# Mutating an antibody Fv against dynein light chain

The target is dynein light chain from Macrostomum lignano.

Target sequence: MSLYSSNSVLAGQHSAAGSMDEEVKRNVLEVIQLACDTHGNSREAVARSIKQQLDRQLAPNWQVIVGKTFVCNVSYEKSTLGYFEVGPHKVVVFKAACF

Starting Fv, numbered sequentially along each chain: VH: QVQLVQSGAEVKKPGASVKVSCKASGYTSRISNFHWVRQAPGQGLEWMGEIGSYYGVINYNEKFNTRVTMTRDTSTSTVYMELSSLRSEDTAVYYCVLFVYGPRGRLSDYWGQGTTVTVSS VL: DIQLTQSPSFLSASVGDRVTITCSASTSVYYLEWYQQKPGKAPKLLIYTTSNLQSGVPSRFSGSGSGTEFTLTISSLQPEDFATYYCHQYGSYTATFGQGTKLEIK

Computed backbone of the complex, before any changes:
Amino acid sequence: MSLYSSNSVLAGQHSAAGSMDEEVKRNVLEVIQLACDTHGNSREAVARSIKQQLDRQLAPNWQVIVGKTFVCNVSYEKSTLGYFEVGPHKVVVFKAACF
Amino acid sequence: QVQLVQSGAEVKKPGASVKVSCKASGYTSRISNFHWVRQAPGQGLEWMGEIGSYYGVINYNEKFNTRVTMTRDTSTSTVYMELSSLRSEDTAVYYCVLFVYGPRGRLSDYWGQGTTVTVSS
Amino acid sequence: DIQLTQSPSFLSASVGDRVTITCSASTSVYYLEWYQQKPGKAPKLLIYTTSNLQSGVPSRFSGSGSGTEFTLTISSLQPEDFATYYCHQYGSYTATFGQGTKLEIK
């Protein structure tokens, strides 16, 4: 049984949308906004802050990519992939499947 | 207002099992996590594990991994913690805790009243 | 597992004193909570995310720190502040509590 999906995300263009529920999207957006407000332009600190908060709020194990332009192809647990743009940051989050 | 009501005190013999319930009411947020924390007499707080409400992820403290089972009944808003192969050192007050997350990282904690489990011969 | 060590384990102080309790983590953590517990009662959150005061908590309580070193400060101790204090973190798939600091009146 497959409890996960795979998708390619192209940051900088609005690529295939994540499968995340709207309530979760809003909460994740708030986490990202706080991280950006707190850590400014440090993409490393922004990514670490986002991961720690998502693991706390939605239980482990979240993966976080922060950048300007990138492509990723990821396997993720159903309903956990999201793409966000906040200020200069493009952010992909998802829960990794465990094999 | 959020309330967590736990099942009543239990007296058990070594080797038995106990299942503690925690019924939650008065909350509507789906971004929340139930945790179980215990406290032996005169001792500190010890985290036992969690159930995430939204994705249903269960995560146990390794110390208890072979003896603890946590479950949730969403229809009754009730979570359960079952501890098996009880020993005298499992004598403690067992708390369920609900963490609710809001905007700007706001955290609200709600604790049950505690369930005393006594393990004695 | 991340270990949290509080210092001191026991503290005796007078009303009006400034009190500082420290929490040292075995590895870096981003967010740390402080809880207060009175005898026979469930713990109560005072500080979330290292430095944010929980609703209803008096402003004499404050939290600070980063990395591996964190502090809880009570600027002017009141009679109702005599309790046990715990630091708490969630990281590396586990939550941990410090061993506690018992604060008693002199």
């Amino acid at each position: 049984m497959s409890l996960y999906s795979s998708n390619s995300v192209l940051a900088g263009q609005h690529s295939a949308a994540g499968s995340m529920d709207e309530e979760v999207k809003r909460n994740v957006l708030e986490v990202i906004q706080l991280a950006c407000d707190t850590h400014g332009n440090s993409r490393e600190a922004v990514a670490r802050s986002i991961k720690q908060q998502l693991d706390r709020q939605l239980a482990p194990n979240w993966q976080v990519i922060v950048g300007k332009t990138f492509v990723c192809n990821v396997s993720y647990e159903k309903s956990t992939l999201g793409y966000f743009e906040v200020g200069p940051h493009k952010v992909v989050v998802f829960k990794a499947a465990c094999f | 207002q959020v309330q967590l009501v736990q099942s009543g005190a239990e007296v058990k013999k070594p080797g038995a099992s106990v299942k503690v319930s925690c019924k939650a009411s008065g909350y509507t947020s789906r971004i929340s996590n139930f945790h179980w924390v215990r406290q032996a007499p005169g001792q500190g707080l010890e985290w036992m594990g969690e159930i995430g409400s939204y994705y249903g992820v269960i995560n146990y403290n390794e110390k208890f991994n072979t003896r603890v089972t946590m479950t949730r009944d969403t229809s009754t808003s009730t979570v359960y913690m079952e501890l098996s192969s009880l020993r005298s050192e499992d004598t403690a007050v067992y708390y369920c805790v609900l963490f609710v997350y809001g905007p700007r990282g706001r955290l609200s904690d709600y604790w049950g009243q505690g369930t005393t489990v006594t393990v004695s011969s | 597992d991340i270990q949290l060590t509080q210092s001191p384990s026991f503290l005796s102080a007078s009303v009006g004193d400034r009190v500082t309790i420290t929490c040292s983590a075995s590895t870096s953590v981003y967010y740390l909570e402080w809880y207060q517990q009175k005898p026979g009662k469930a713990p109560k959150l005072l500080i979330y995310t290292t430095s944010n005061l929980q609703s209803g908590v008096p402003s004499r309580f404050s939290g600070s720190g980063s990395g591996t070193e964190f502090t809880l400060t009570i600027s002017s101790l009141q009679p109702e502040d005599f309790a046990t204090y715990y630091c708490h973190q969630y990281g590396s798939y586990t939550a941990t509590f410090g061993q506690g600091t018992k604060l008693e009146i002199k």

All structures and binding effects described here were computed, and none were measured.

## VL Y90N

I'd call VL Y90N a heavy loss for predicted binding. In CDR-L3, Tyr90 had rested against target Asp55, Arg56 and Pro60, whereas the mutant could not be placed reliably. A small, polar asparagine probably could not replace the ring's broad surface.

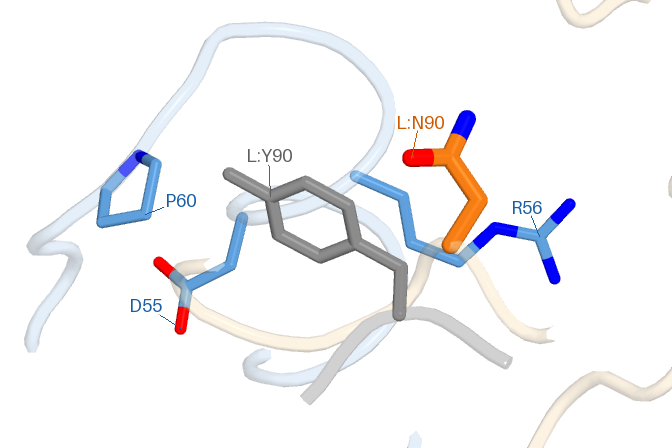
VL Y90N overlaid on the earlier pose, with the old side chain gray, the new one orange, and target Asp55, Arg56 and Pro60 blue. In every panel, a dashed line is a polar contact in that particular model; the text follows the consensus of the predictions, so the two can differ.

## VH I31S

Under VH I31S, predicted affinity fell sharply. Ile31 of CDR-H1 had nestled against target Val24, Asn27 and Leu58. Serine gave no dependable pose, suggesting that this largely hydrophobic patch needed a substantial nonpolar partner.

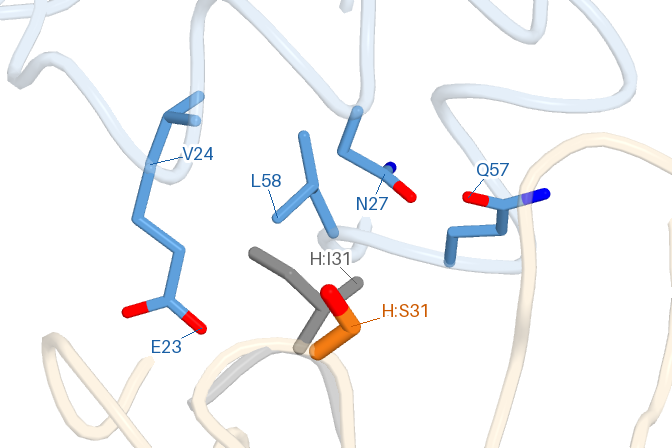
VH I31S overlaid on the earlier pose, near target Val24, Asn27 and Leu58.

## VH E50D and VL Y31R/E33L

In the model, VH E50D with VL Y31R/E33L appeared to compromise binding severely. VH Glu50 had only grazed the target, but VL Tyr31 had hydrogen-bonded to target Ser49, and VL Glu33 had formed a salt bridge with target Arg56. The mutant's pose was uncertain. Removing that acid while adding a positive charge near Arg56 was a plausible cause.

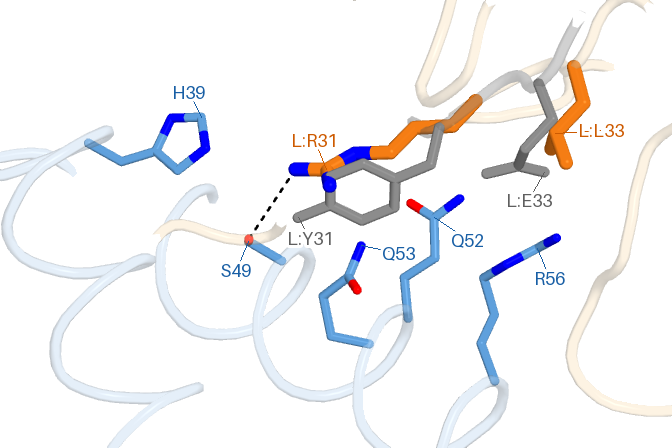
VL Y31R/E33L beside target Ser49, Gln52, Gln53 and Arg56.

## VH I31T/Y54E/R104Y

Consider VH I31T/Y54E/R104Y. Relative to the current lead, predicted affinity was greatly lowered. The mutations replaced the hydrophobic VH Ile31, the Tyr54 that hydrogen-bonded to target Asp21, and the Arg104 that paired with target Asp37. No convincing pose emerged. The new glutamate may have repelled Asp21, though any of the changes could have contributed.

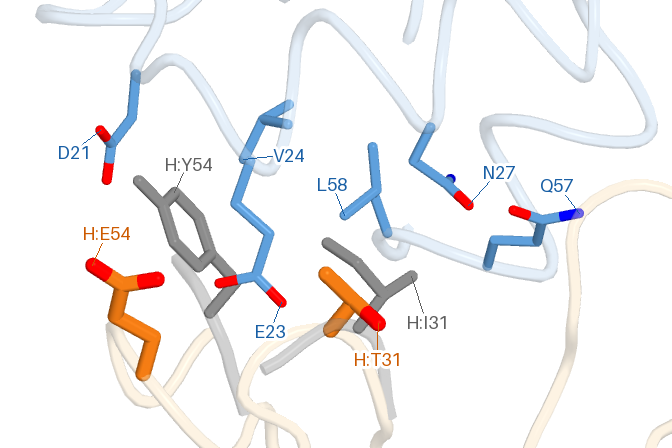
VH I31T/Y54E overlaid on the earlier pose, near target Asp21, Val24, Asn27 and Leu58.

## VH R30H

I'd call VH R30H about neutral for predicted binding. Arg30 had held target Glu23 through a salt bridge and a backbone hydrogen bond, while histidine merely brushed it. VH Arg104 gained a backbone hydrogen bond to target Glu30, perhaps compensating. The salt bridge seemed dispensable, but the starting design remained the current lead.

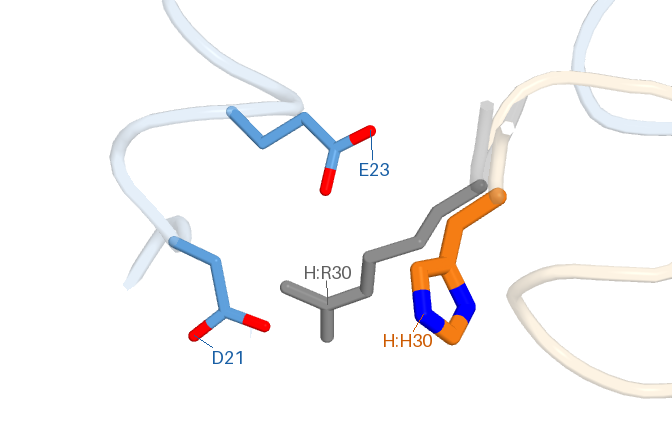
VH R30H beside target Asp21 and Glu23.

## VH N33V/Y54S and VL Y30F

Under VH N33V/Y54S with VL Y30F, modelled affinity moved downward. VH Asn33 had hydrogen-bonded to the backbone of target Arg56 and Gln57, which a valine side chain cannot do. Serine removed the VH ring lying against target Asp21 and Val24, while phenylalanine preserved the VL ring near target Gln52. Without a reliable pose, these effects could not be separated.

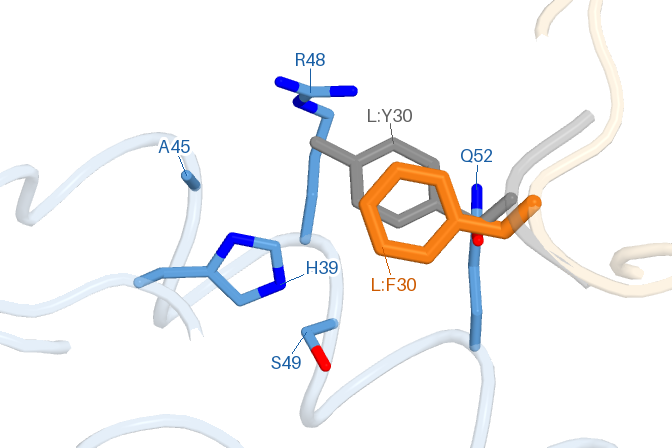
VL Y30F near target Arg48, Ser49 and Gln52.

## VH I31E/P103G/L107M

According to the prediction, VH I31E/P103G/L107M weakened binding drastically. Pro103 and Leu107 of CDR-H3 had made only glancing contact, and the mutant found no clear pose. Placing a charge against target Val24 and Leu58 seemed the likeliest problem, although glycine could also have loosened the loop.

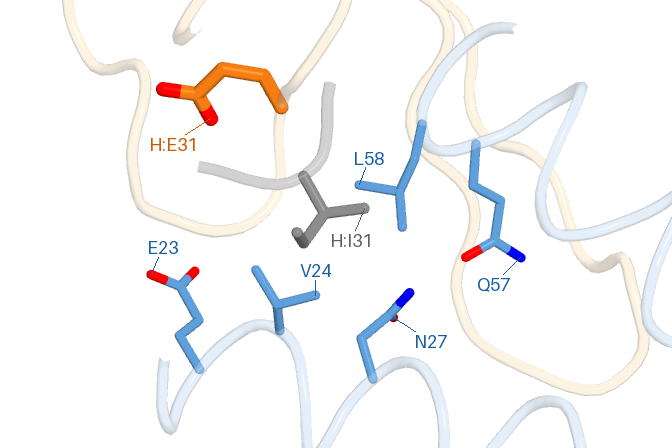
VH I31E overlaid on the earlier pose, near target Glu23, Val24, Asn27 and Leu58.

## VH G52R and VL Y31I/Y90F

Consider VH G52R with VL Y31I/Y90F. Predicted affinity was raised, and this mutant became the current lead. VH Gly52 had made no lasting contact, but arginine reached from CDR-H2 to hydrogen-bond with the backbone of target Asp55 and Arg56. VL Ile31 gave up the bond to target Ser49 while still touching Gln52, Gln53 and Arg56, and VL Phe90 kept a ring against Arg56. The new backbone bonds may have outweighed the losses, though no mutation was tested alone.

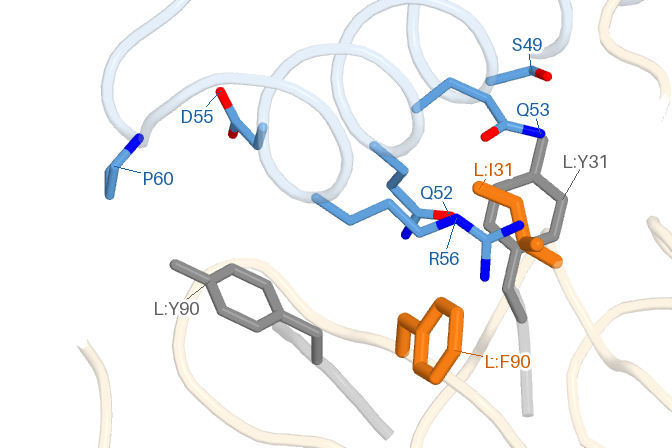
VL Y31I/Y90F beside target Ser49, Gln52, Gln53, Asp55, Arg56 and Pro60.

## VH G102P and VL G91A/S92E

I'd call VH G102P with VL G91A/S92E a setback for predicted binding. VL Ser92 had hydrogen-bonded to target Asp55, whereas glutamate scarcely touched it and brought a like charge. VL Ala91 only skimmed the target. VH Pro102 made no sustained contact, and nearby Arg104 lost its salt bridge to target Asp37, possibly because proline reshaped the loop.

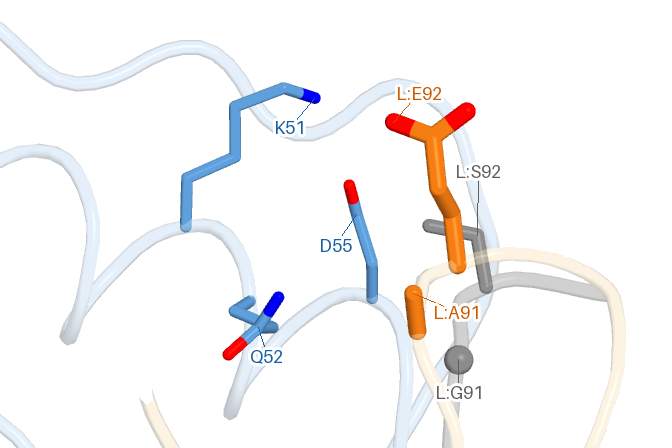
VL G91A/S92E near target Lys51, Gln52 and Asp55.

## VH I31W and VL V29P/I31L

Under VH I31W with VL V29P/I31L, computed affinity dropped steeply, and no trustworthy pose remained. Tryptophan may have been too bulky for the spot VH Ile31 filled beside target Asn27 and Leu58. The VL mutations could also have disturbed CDR-L1, where Ile31 had lain against target Gln52, Gln53 and Arg56.

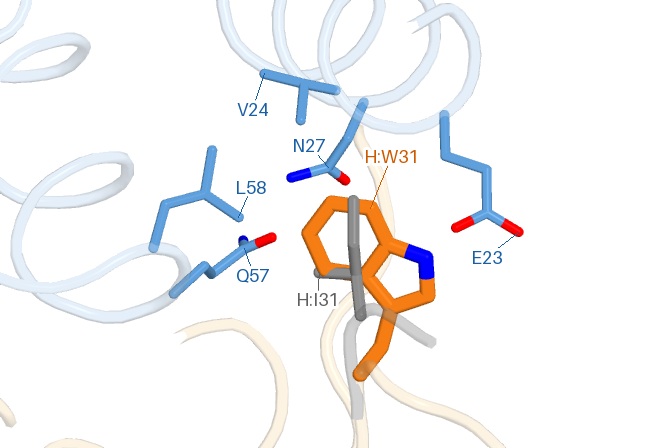
VH I31W beside target Glu23, Val24, Asn27 and Leu58.

## VH N33D and VL E33D/F90Y

In the model, VH N33D with VL E33D/F90Y appeared to damage binding badly. The pose was unresolved, but chemistry suggested reasons. Aspartate could not donate a hydrogen bond to the backbone of target Gln57, as VH Asn33 presumably had, and the shorter VL acid might have fallen short of target Arg56. VL Tyr90 simply restored the starting residue.

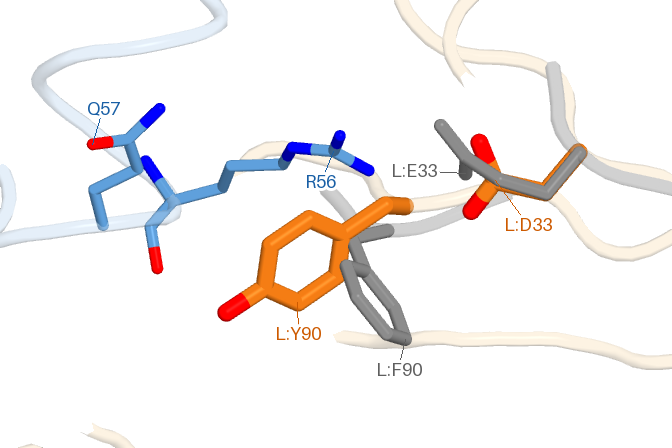
VL E33D/F90Y overlaid on the earlier pose, near target Arg56 and Gln57.

## VH N33H/Y101F

Consider VH N33H/Y101F. Expected affinity rose, making this mutant the current lead. Asn33 had by now bonded only to the backbone of target Gln57. Histidine also bonded to that of Arg56 and laid its ring against Gln57. VH Phe101 kept tyrosine's contact with Gln57, so histidine seemed the likelier contributor, although the pair was never split.

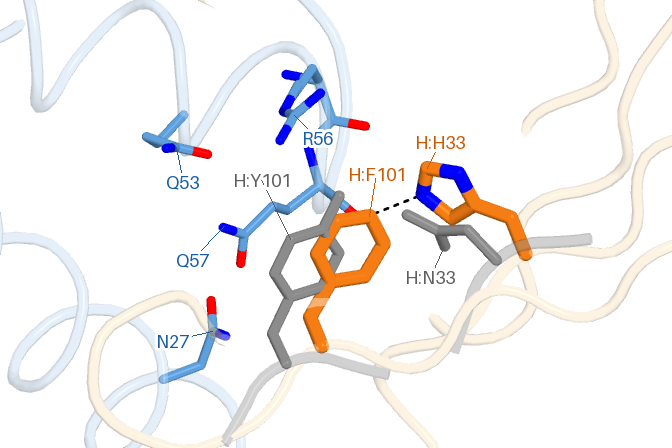
VH N33H/Y101F near target Gln53, Arg56 and Gln57.

## VH R52P and VL Y30E/F90Y

I'd call VH R52P with VL Y30E/F90Y a major loss for predicted binding. The pose shifted, and VH Pro52 touched target Ala59 instead of bonding to the backbone of Asp55 and Arg56. VL Glu30 traded tyrosine's contacts with target Arg48 and Gln52 for a salt bridge to Arg56, against which VL Tyr90 also lay. The new charge pair apparently could not offset what was lost.

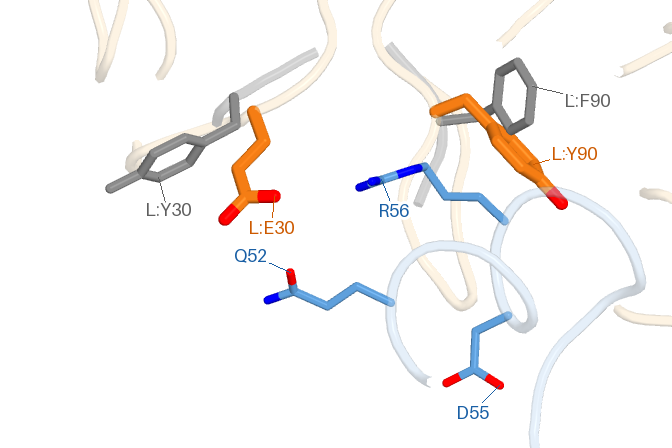
VL Y30E/F90Y near target Gln52, Asp55 and Arg56, with the old binder overlaid on the new pose.

## VH I31F

Under VH I31F, predicted affinity declined sharply. Phenylalanine kept isoleucine's contacts with target Glu23, Asn27 and Leu58 and added Val24. However, VH Arg30 lost its salt bridge to Glu23, and VH Tyr54 left target Asp21. Those losses alone hardly explained so large a drop, but the ring may have fitted poorly despite touching more of the target.

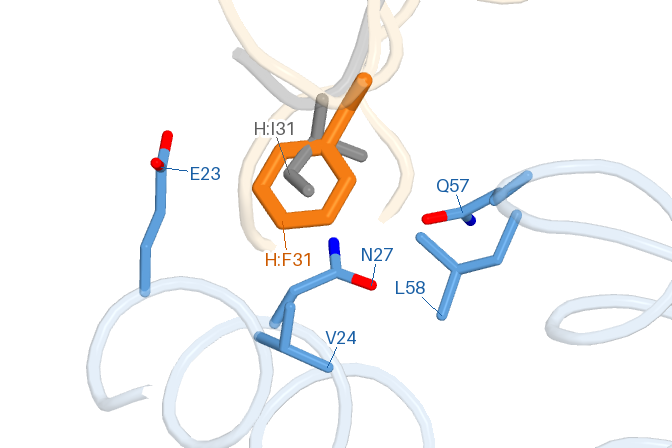
VH I31F beside target Glu23, Val24, Asn27 and Leu58.

## VH V57F

According to the prediction, VH V57F compromised binding. Valine had sat against target Ala59 and Pro60, while phenylalanine retained only Pro60. Neighboring VH Tyr55 also lost touch with Ala59, suggesting that the larger side chain kept CDR-H2 from settling on this target loop.

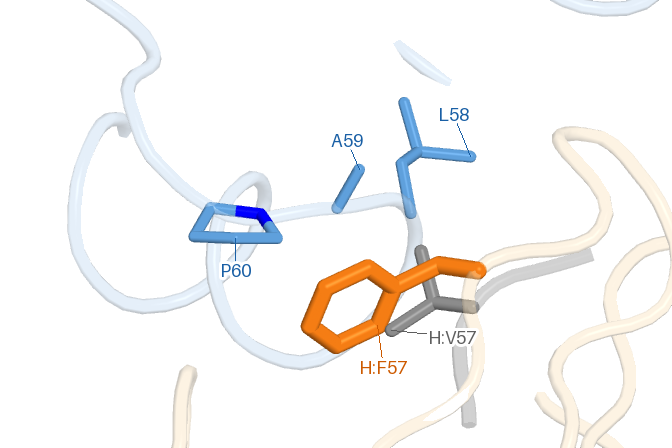
VH V57F beside target Leu58, Ala59 and Pro60.

## VH I31Y/H33S

Consider VH I31Y/H33S. Modelled affinity fell far below that of the current lead, and the pose became unreliable. Tyrosine again put a ring where isoleucine had met target Asn27 and Leu58. Serine was probably too short to reproduce histidine's bonds to the backbone of target Arg56 and Gln57.

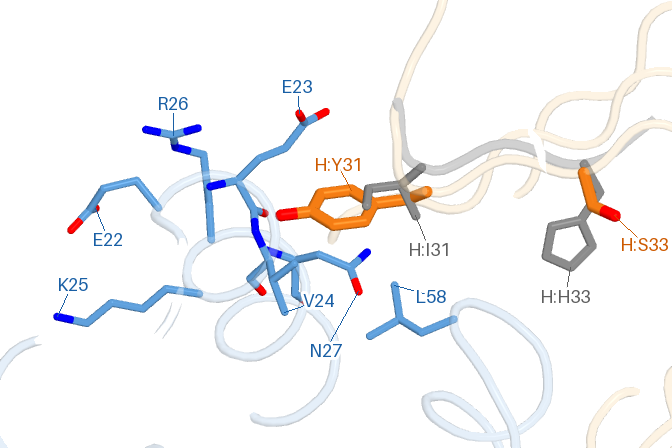
VH I31Y/H33S overlaid on the earlier pose, near target Glu23, Val24, Asn27 and Leu58.

## VH G102R/G105L and VL Y30F

I'd call VH G102R/G105L with VL Y30F a winner for predicted binding, and it became the current lead. VH Gly105 had only brushed target Leu34, whereas leucine packed against it, plausibly burying more nonpolar surface. VH Arg102, like glycine, had no regular partner. VL Phe30 met target Gln52 and Gln53 instead of Arg48 and Gln52. The gain could not be assigned to one mutation, and it came despite the loss of the salt bridge from VH Arg30 to target Glu23.

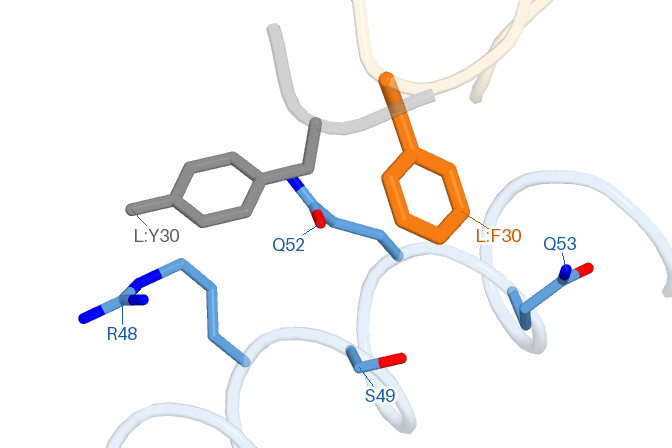
VL Y30F beside target Arg48, Ser49, Gln52 and Gln53.

## VH Y54L

Under VH Y54L, predicted affinity moved upward, and the mutation was kept. Tyr54 had by then rested on target Val24, Leu58, Ala59 and Trp62, while leucine only grazed Val24 and Leu58. Meanwhile, VH Arg30 regained its salt bridge to target Glu23, and VH Tyr55 gained contact with target Lys95. The smaller residue may have let its neighbors settle better.

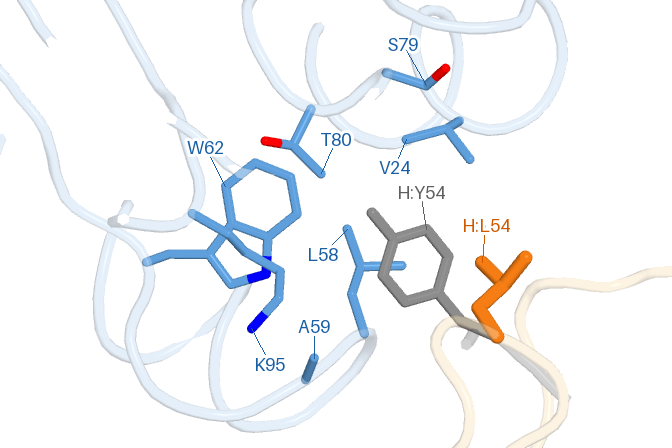
VH Y54L near target Val24, Leu58, Ala59 and Trp62.

## The final design and the target's preferences

The best design carried VH N33H/G52R/Y54L/Y101F/G102R/G105L and VL Y30F/Y31I/Y90F. It was predicted to bind far better than the starting Fv, with a confidently modelled interface.

Final sequence: VH: QVQLVQSGAEVKKPGASVKVSCKASGYTSRISHFHWVRQAPGQGLEWMGEIRSLYGVINYNEKFNTRVTMTRDTSTSTVYMELSSLRSEDTAVYYCVLFVFRPRLRLSDYWGQGTTVTVSS VL: DIQLTQSPSFLSASVGDRVTITCSASTSVFILEWYQQKPGKAPKLLIYTTSNLQSGVPSRFSGSGSGTEFTLTISSLQPEDFATYYCHQFGSYTATFGQGTKLEIK

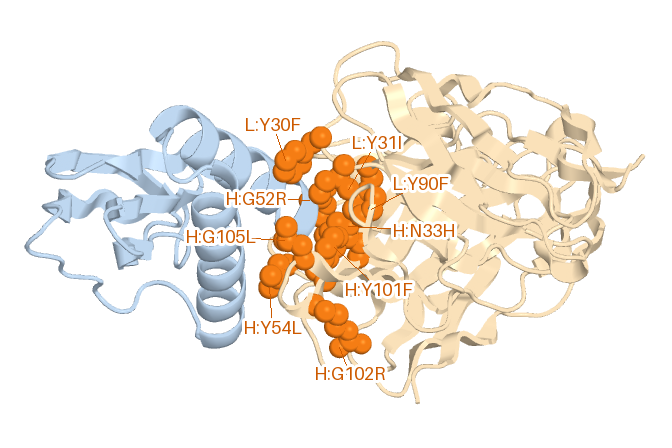
The whole final complex, with the target pale blue, the binder pale orange, and side chains that differ from the start as orange spheres.

The predictions favored a binder that surrounded target Arg56 and its neighbors. VL Glu33 supplied the opposite charge, while VL Ile31 and an aromatic ring at VL position 90 supplied packing. VH His33 and Arg52 hydrogen-bonded to the target backbone from Asp55 to Gln57, calling for polar side chains with enough reach, although that evidence came from combined mutations.

Around this center, the predictions favored nonpolar side chains of the right size. Isoleucine at VH position 31, against target Val24, Asn27 and Leu58, was preferred to both the smaller serine and the larger phenylalanine, and every combination replacing it also fared much worse. Valine suited VH position 57 beside target Ala59 and Pro60, and leucine outperformed tyrosine at VH position 54. VH Tyr55 covered target Leu58 and Trp62, VH Leu105 met Leu34, and VL Phe30 lay against Gln52 and Gln53.

The predictions argued against rings at VH positions 31 and 57, a small polar residue at VL position 90 and, less certainly, acids facing target Asp21 or Asp55. Overall, fit seemed to matter more than adding contacts or preserving the salt bridge to target Glu23.